# Substitutions in a minibinder against glycine cleavage system H protein

Our target was the glycine cleavage system H protein: MNFPQNLKYTNEHEWIRVEGDIAYVGITDYAQEQLGDIVFVDIPTVGETLEAGETFGTIEVVKTISDLFLPLAGEILEQNEALEENPELVNKDPYGEGWLIKMKPADASAAEDLLDAEAYKAVVNG

We began with a two-helix minibinder of 64 residues: QELIRRVLRRIFRKFERKVRKIRRRHAAGGGGDTAELEREIEEAARKLLRIAIKVAERIEEANQ

Predicted starting complex, target first:
């Protein structure tokens, strides 16, 4: 199970990678393993500004729908359009090509309050 | 199957949002070239079909 050190994490199994004034968000390798095969990703919030912890989209798996919770407040700039036809990228490459959204954080320094890889590893193992 | 219907409804609603966005952008640009509007909507509809087929295939694979 991989826990990239350059990311921040939430208790809801999202990751965020801050790159200057933008950030990428996805779900962790643990989350995709627990959910199983993803059949559809819906991000209806592109263009909206949301608070931390708000639902920004959903992931459909065979037996259920899982909500996606925004790690930091900010504007949803783009969804990963590759996932429209290839949602399996979330399973295959959750930290790379399987990213869900690009966003502009309201305050990028708020990421310091999120879980680092060691703290998130404790959540998964605890 | 209920899962397939639920997911197809979500895909269709996503398509409807895309079409509204296309129409708004075309109207904002003056609204004169309806052939371009029609091509954009047709392209979105073809994408809808591809996505629906792939989703149906993934649901069948996951059920076995």

Let's look at the site. On the target, Val39 and Phe40 offered nonpolar surface along a strand, and Val62 offered more from a loop. Acidic side chains lay around them: Asp42 and Glu60 on strands, and Glu84, Glu85 and Glu88 in helical segments.

Every structure and outcome here was computed rather than measured, with each substitution judged from a model of the complex. Each candidate was compared with the parent sequence, meaning the best design up to that point.

## Isoleucine 51 to valine

Changing isoleucine 51 to valine, in the binder's second helix, left predicted binding essentially unchanged. Neither version could be placed reliably on the target, so there were no contacts to compare. Ile51 stayed.

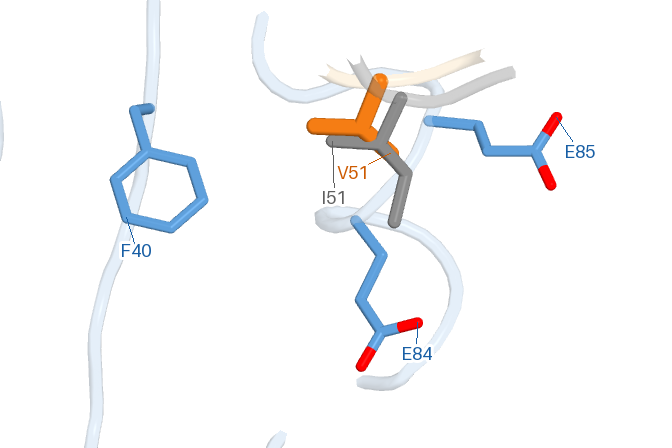
Isoleucine 51 (gray) to valine (orange), with target residues Phe40, Glu84 and Glu85 in blue. Each close-up shows one of several predicted models, with close polar atoms joined by dashes; the text counts only contacts that most of the models share.

## Arginine 10 to alanine

In the first helix, arginine 10 to alanine came out about level with the parent sequence. Ala10 rested against the target's Phe40, whereas the parent had no dependable placement. A lone methyl group apparently offered too little to matter, and the substitution was dropped.

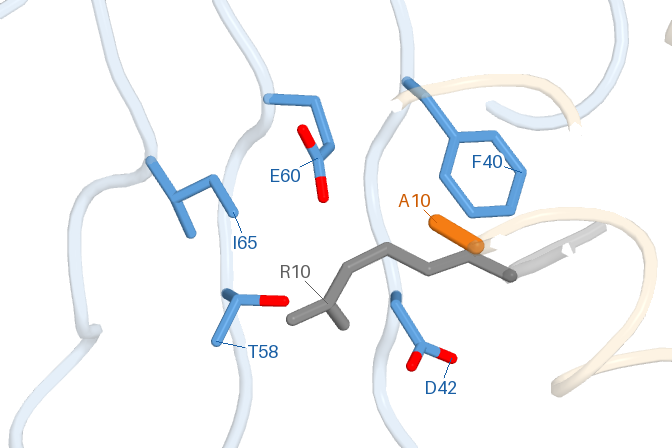
Arginine 10 to alanine, beside the target's Phe40, Asp42 and Glu60.

## Lysine 54 to leucine

Lysine 54 to leucine made no appreciable difference in silico. With either a charged or a nonpolar side chain at this second-helix position, the binder's placement remained uncertain. Lys54 was retained.

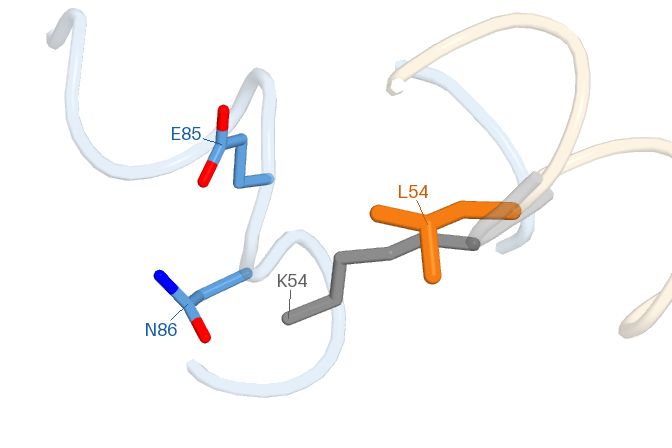
Lysine 54 to leucine, with the target's Glu85 and Asn86.

## Arginine 10 to leucine

Arginine 10 to leucine improved predicted binding. The previously unsettled binder now had Leu10 lying against the target's Phe40, Asp42 and Glu60. Leucine probably reached far enough to cover the aromatic ring and the carbon portions of the acidic side chains, as alanine could not, while avoiding the cost of burying arginine's charge. This candidate became the parent sequence.

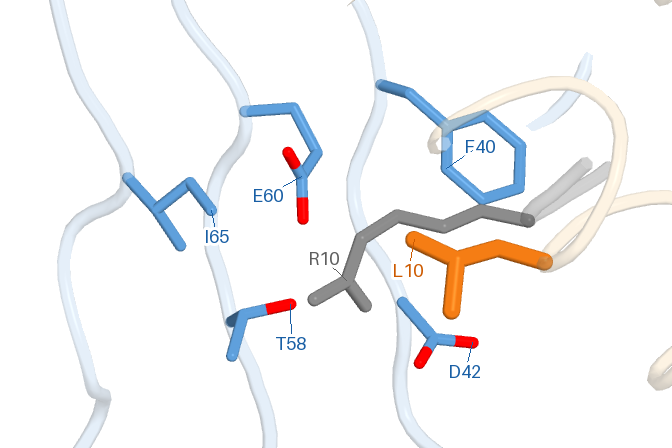
Arginine 10 to leucine, among target residues Phe40, Asp42 and Glu60.

## Isoleucine 51 to histidine

The candidate carrying isoleucine 51 to histidine underperformed in silico. Ile51 had leaned on the target's Glu84, and with histidine the complex lost its reliable arrangement. A polar ring may have fitted poorly where an aliphatic side chain had sat, and Ile51 was kept.

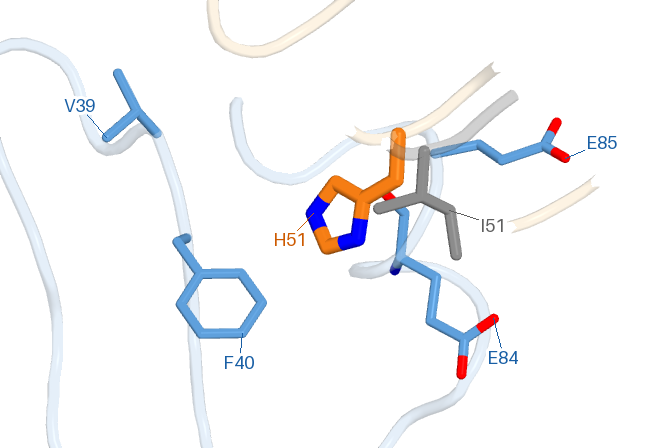
Isoleucine 51 to histidine, with the target's Val39, Phe40, Glu84 and Glu85.

## Isoleucine 59 to valine

Further along the second helix, isoleucine 59 to valine left the prediction much as it was. Both side chains touched the target's Val39, suggesting that this hydrophobic contact could spare a carbon. The parent sequence stood.

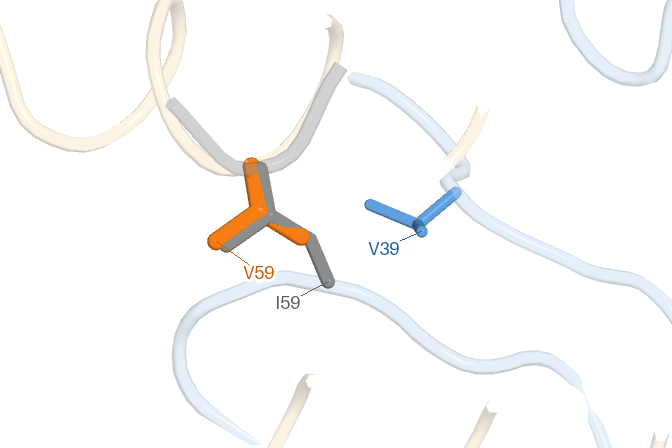
Isoleucine 59 to valine, next to the target's Val39.

## Lysine 14 to glutamine

Lysine 14 to glutamine came out ahead in the prediction. From the first helix, Lys14 had hydrogen-bonded to the target's Gln79 and formed a salt bridge with its Glu84. Gln14 stayed against Glu84 and hydrogen-bonded to it, while the binder's Lys18 gained a salt bridge to that glutamate. A neutral amide may have freed Glu84 to pair with this lysine one turn away. Gln14 was carried forward.

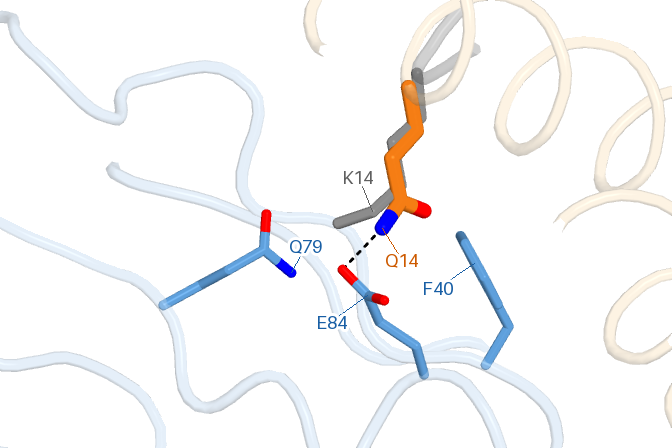
Lysine 14 to glutamine, with target residues Phe40, Gln79 and Glu84.

## Arginine 17 to lysine

Arginine 17 to lysine sharply reduced predicted binding. Arg17, in the first helix, had formed a salt bridge with the target's Asp42 and lain against its Pro44. Lysine lost the bridge and only grazed the proline, and the binder's Gln14 lost its packing against target Glu84. Notice that the charge was the same, so arginine's reach and broad, flat guanidinium group were probably what mattered. Arg17 stayed.

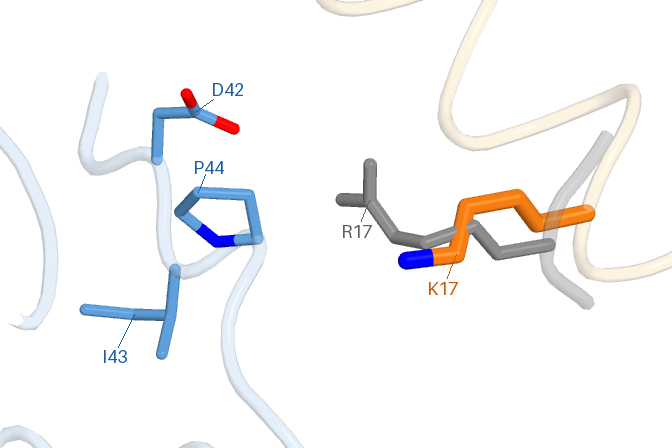
Arginine 17 to lysine, alongside the target's Asp42, Ile43 and Pro44.

## Arginine 58 to threonine

Arginine 58 to threonine gave a comparable predicted binder and was not adopted. In the second helix, Arg58 had engaged the target through a hydrogen bond to the Glu85 backbone, contact with Pro87 and a salt bridge to Glu88. Threonine merely brushed target Val39. However, the binder's Lys54 moved its salt bridge from Glu85 to Glu88, perhaps offsetting part of the loss.

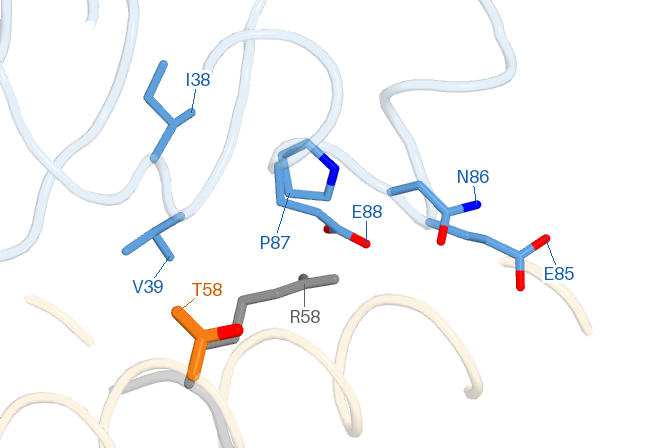
Arginine 58 to threonine, with the target's Val39, Glu85, Pro87 and Glu88.

## Glutamine 14 to arginine

With glutamine 14 to arginine, the candidate fell behind in the prediction. Arg14 replaced glutamine's hydrogen bond to target Glu84 with a salt bridge, touched the target's Phe40 and hydrogen-bonded to its Val41 backbone. These added contacts did not explain the result, though partly burying a charge may have cost more than they returned. Gln14 remained.

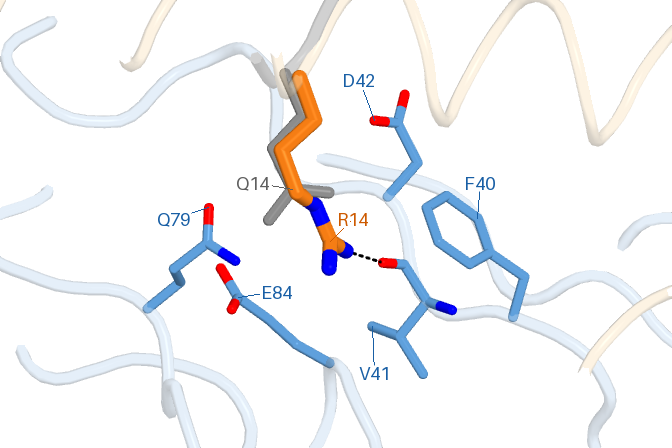
Glutamine 14 to arginine, near target residues Phe40, Val41 and Glu84.

## Leucine 10 to isoleucine

Leucine 10 to isoleucine produced a far poorer predicted binder. Leu10 had fitted against the target's Phe40, Asp42 and Glu60, but its isomer left the binder without a trustworthy placement. Isoleucine branches closer to the backbone, so this position seemed to need leucine's shape as well as its hydrophobicity. Leu10 was retained.

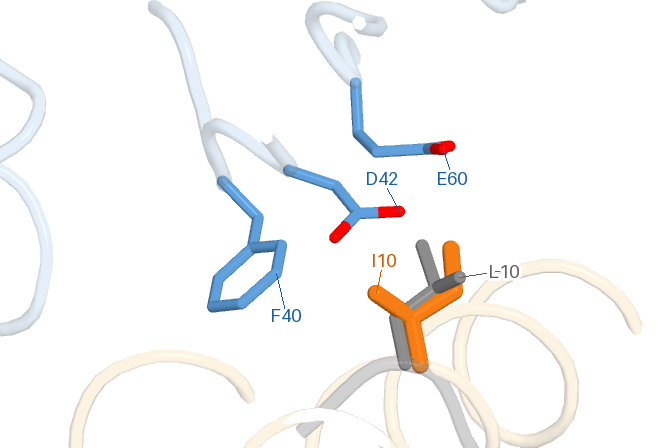
Leucine 10 to isoleucine, with the target's Phe40, Asp42 and Glu60.

## Isoleucine 11 to alanine

Next door, isoleucine 11 to alanine outperformed the parent sequence in silico. Both residues contacted the target's Phe40, but the smaller one may have let the helices settle more comfortably around it. The binder's Gln14 switched its hydrogen bond from target Glu84 to Gln79. The binder's Lys54 gained a hydrogen bond to target Asn86 and a salt bridge to Glu88, although some packing against the target's Glu84 and Glu85 was lost. Ala11 joined the parent sequence.

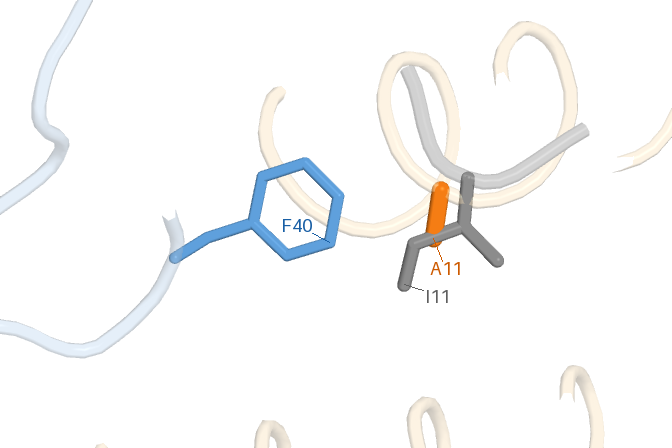
Isoleucine 11 to alanine, beside the target's Phe40.

## Leucine 3 to arginine

Predicted binding improved with leucine 3 to arginine, near the start of the first helix. Leu3 had simply rested on the target's Val62. Arginine kept that contact, formed a salt bridge with target Glu60 and hydrogen-bonded to the target backbone at Val61, Val62 and Thr64. A guanidinium group can donate hydrogen bonds in several directions, which likely suited the carbonyls around this loop. Arg3 was carried forward.

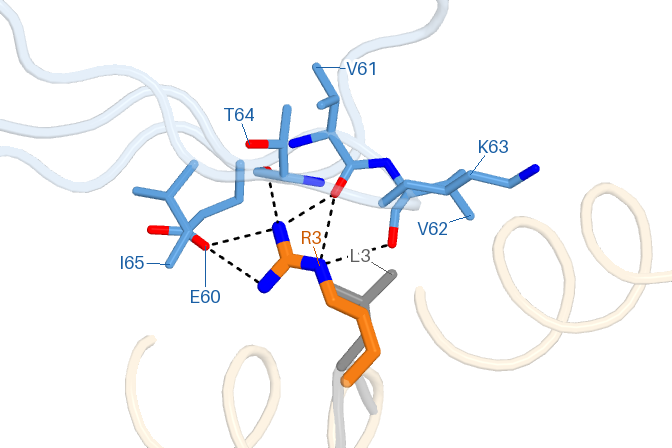
Leucine 3 to arginine, with target residues Glu60, Val61, Val62 and Thr64.

## Alanine 62 to leucine

Near the binder's C-terminus, alanine 62 to leucine reduced predicted binding. Alanine had touched the target's Val62, and leucine reached the target's Asp37 as well. The extra bulk may have crowded this edge or shielded the aspartate from water. The binder kept Ala62.

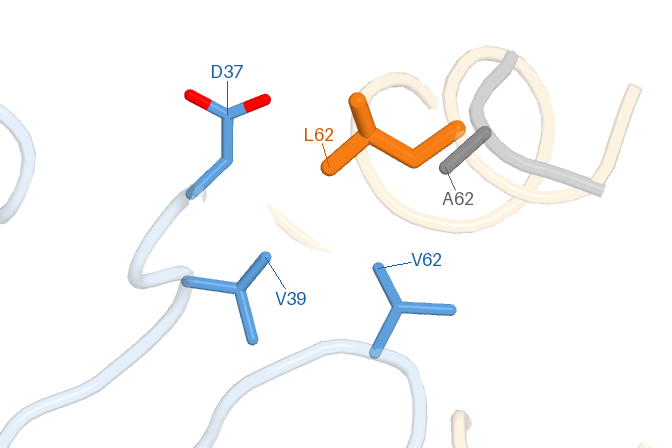
Alanine 62 to leucine, near the target's Asp37, Val39 and Val62.

## Phenylalanine 12 to arginine

Phenylalanine 12 to arginine was about neutral in the prediction. Neither side chain made lasting contact with the target from this first-helix position, which probably explained the tolerance for such different chemistry. The binder's Lys54 lost its hydrogen bond to target Asn86 at no evident cost. Phe12 stayed.

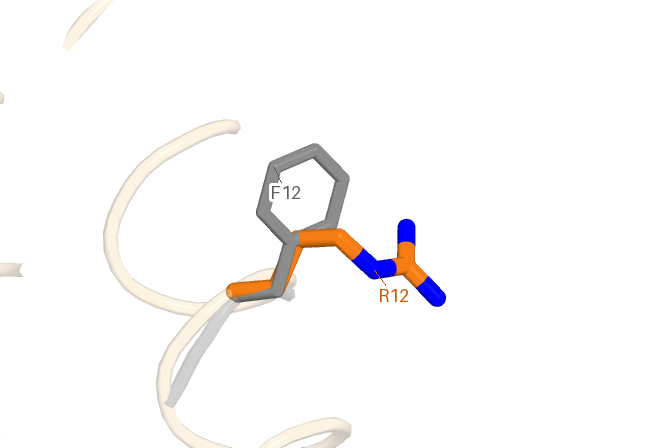
Phenylalanine 12 to arginine, with no target residue near enough to draw.

## Glutamine 14 to arginine, revisited

Glutamine 14 to arginine, now in a binder carrying Arg3 and Ala11, again underperformed in silico. Both residues lay against the target's Phe40 and Glu84, but arginine exchanged the hydrogen bond to target Gln79 for one to the Val41 backbone. The binder's Arg3 also lost its packing against target Val62. Taken with the lysine result, this suggested a preference for a shorter, neutral side chain, and Gln14 was kept.

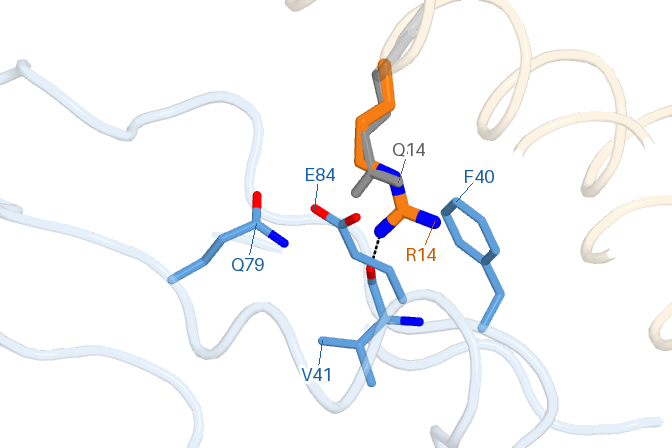
Glutamine 14 to arginine, with the target's Phe40, Val41, Gln79 and Glu84.

## Arginine 3 to phenylalanine

Arginine 3 to phenylalanine came out behind in the prediction and was set aside. The ring contacted the target's Val39, Glu60, Val61 and Val62, but could supply neither arginine's salt bridge nor its backbone hydrogen bonds. The binder's Ile59 also lost contact with target Val39. As with leucine here, nonpolar contact seemed to be worth less than those polar interactions.

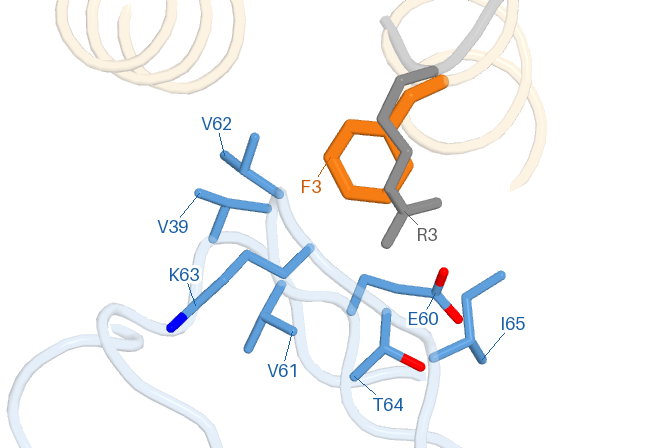
Arginine 3 to phenylalanine, among target residues Val39, Glu60, Val61 and Val62.

## The resulting design and the target's preferences

The best design combined leucine 3 to arginine, arginine 10 to leucine, isoleucine 11 to alanine and lysine 14 to glutamine. It was a far better predicted binder than the starting design, with a confidently modelled interface.

Its sequence was: QERIRRVLRLAFRQFERKVRKIRRRHAAGGGGDTAELEREIEEAARKLLRIAIKVAERIEEANQ

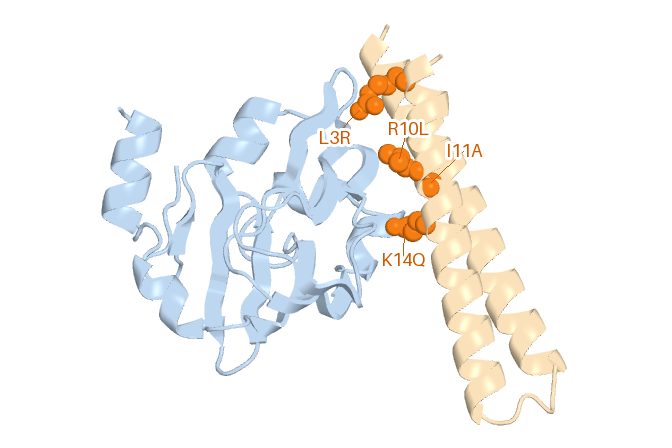
The final complex, with the target pale blue, the binder pale orange and the substituted side chains as orange spheres.

So what did this target want from a binder? Around the target's Phe40, the predictions favored carefully sized side chains: leucine at binder position 10, a small alanine at 11 and a neutral glutamine at 14. The binder's Val7 and Ile51 completed that patch, while its Ile59 and Ala62 met the target's Val39 and Val62, respectively.

Around this center, the predictions favored arginine at position 3, for the target's Glu60 and nearby backbone, and at 17, for its Asp42 and Pro44. The binder's Arg6, Lys18, Lys47, Arg50, Lys54 and Arg58 also paired with target glutamates, although Arg58 proved replaceable and the other pairings were not individually tested.

The predictions argued against positive charge at binder position 14, histidine at 51, leucine's bulk at 62 and nonpolar residues at 3. They penalized two seemingly conservative choices most heavily, isoleucine at 10 and lysine at 17, where shape and reach appeared to matter beyond hydrophobicity or charge alone.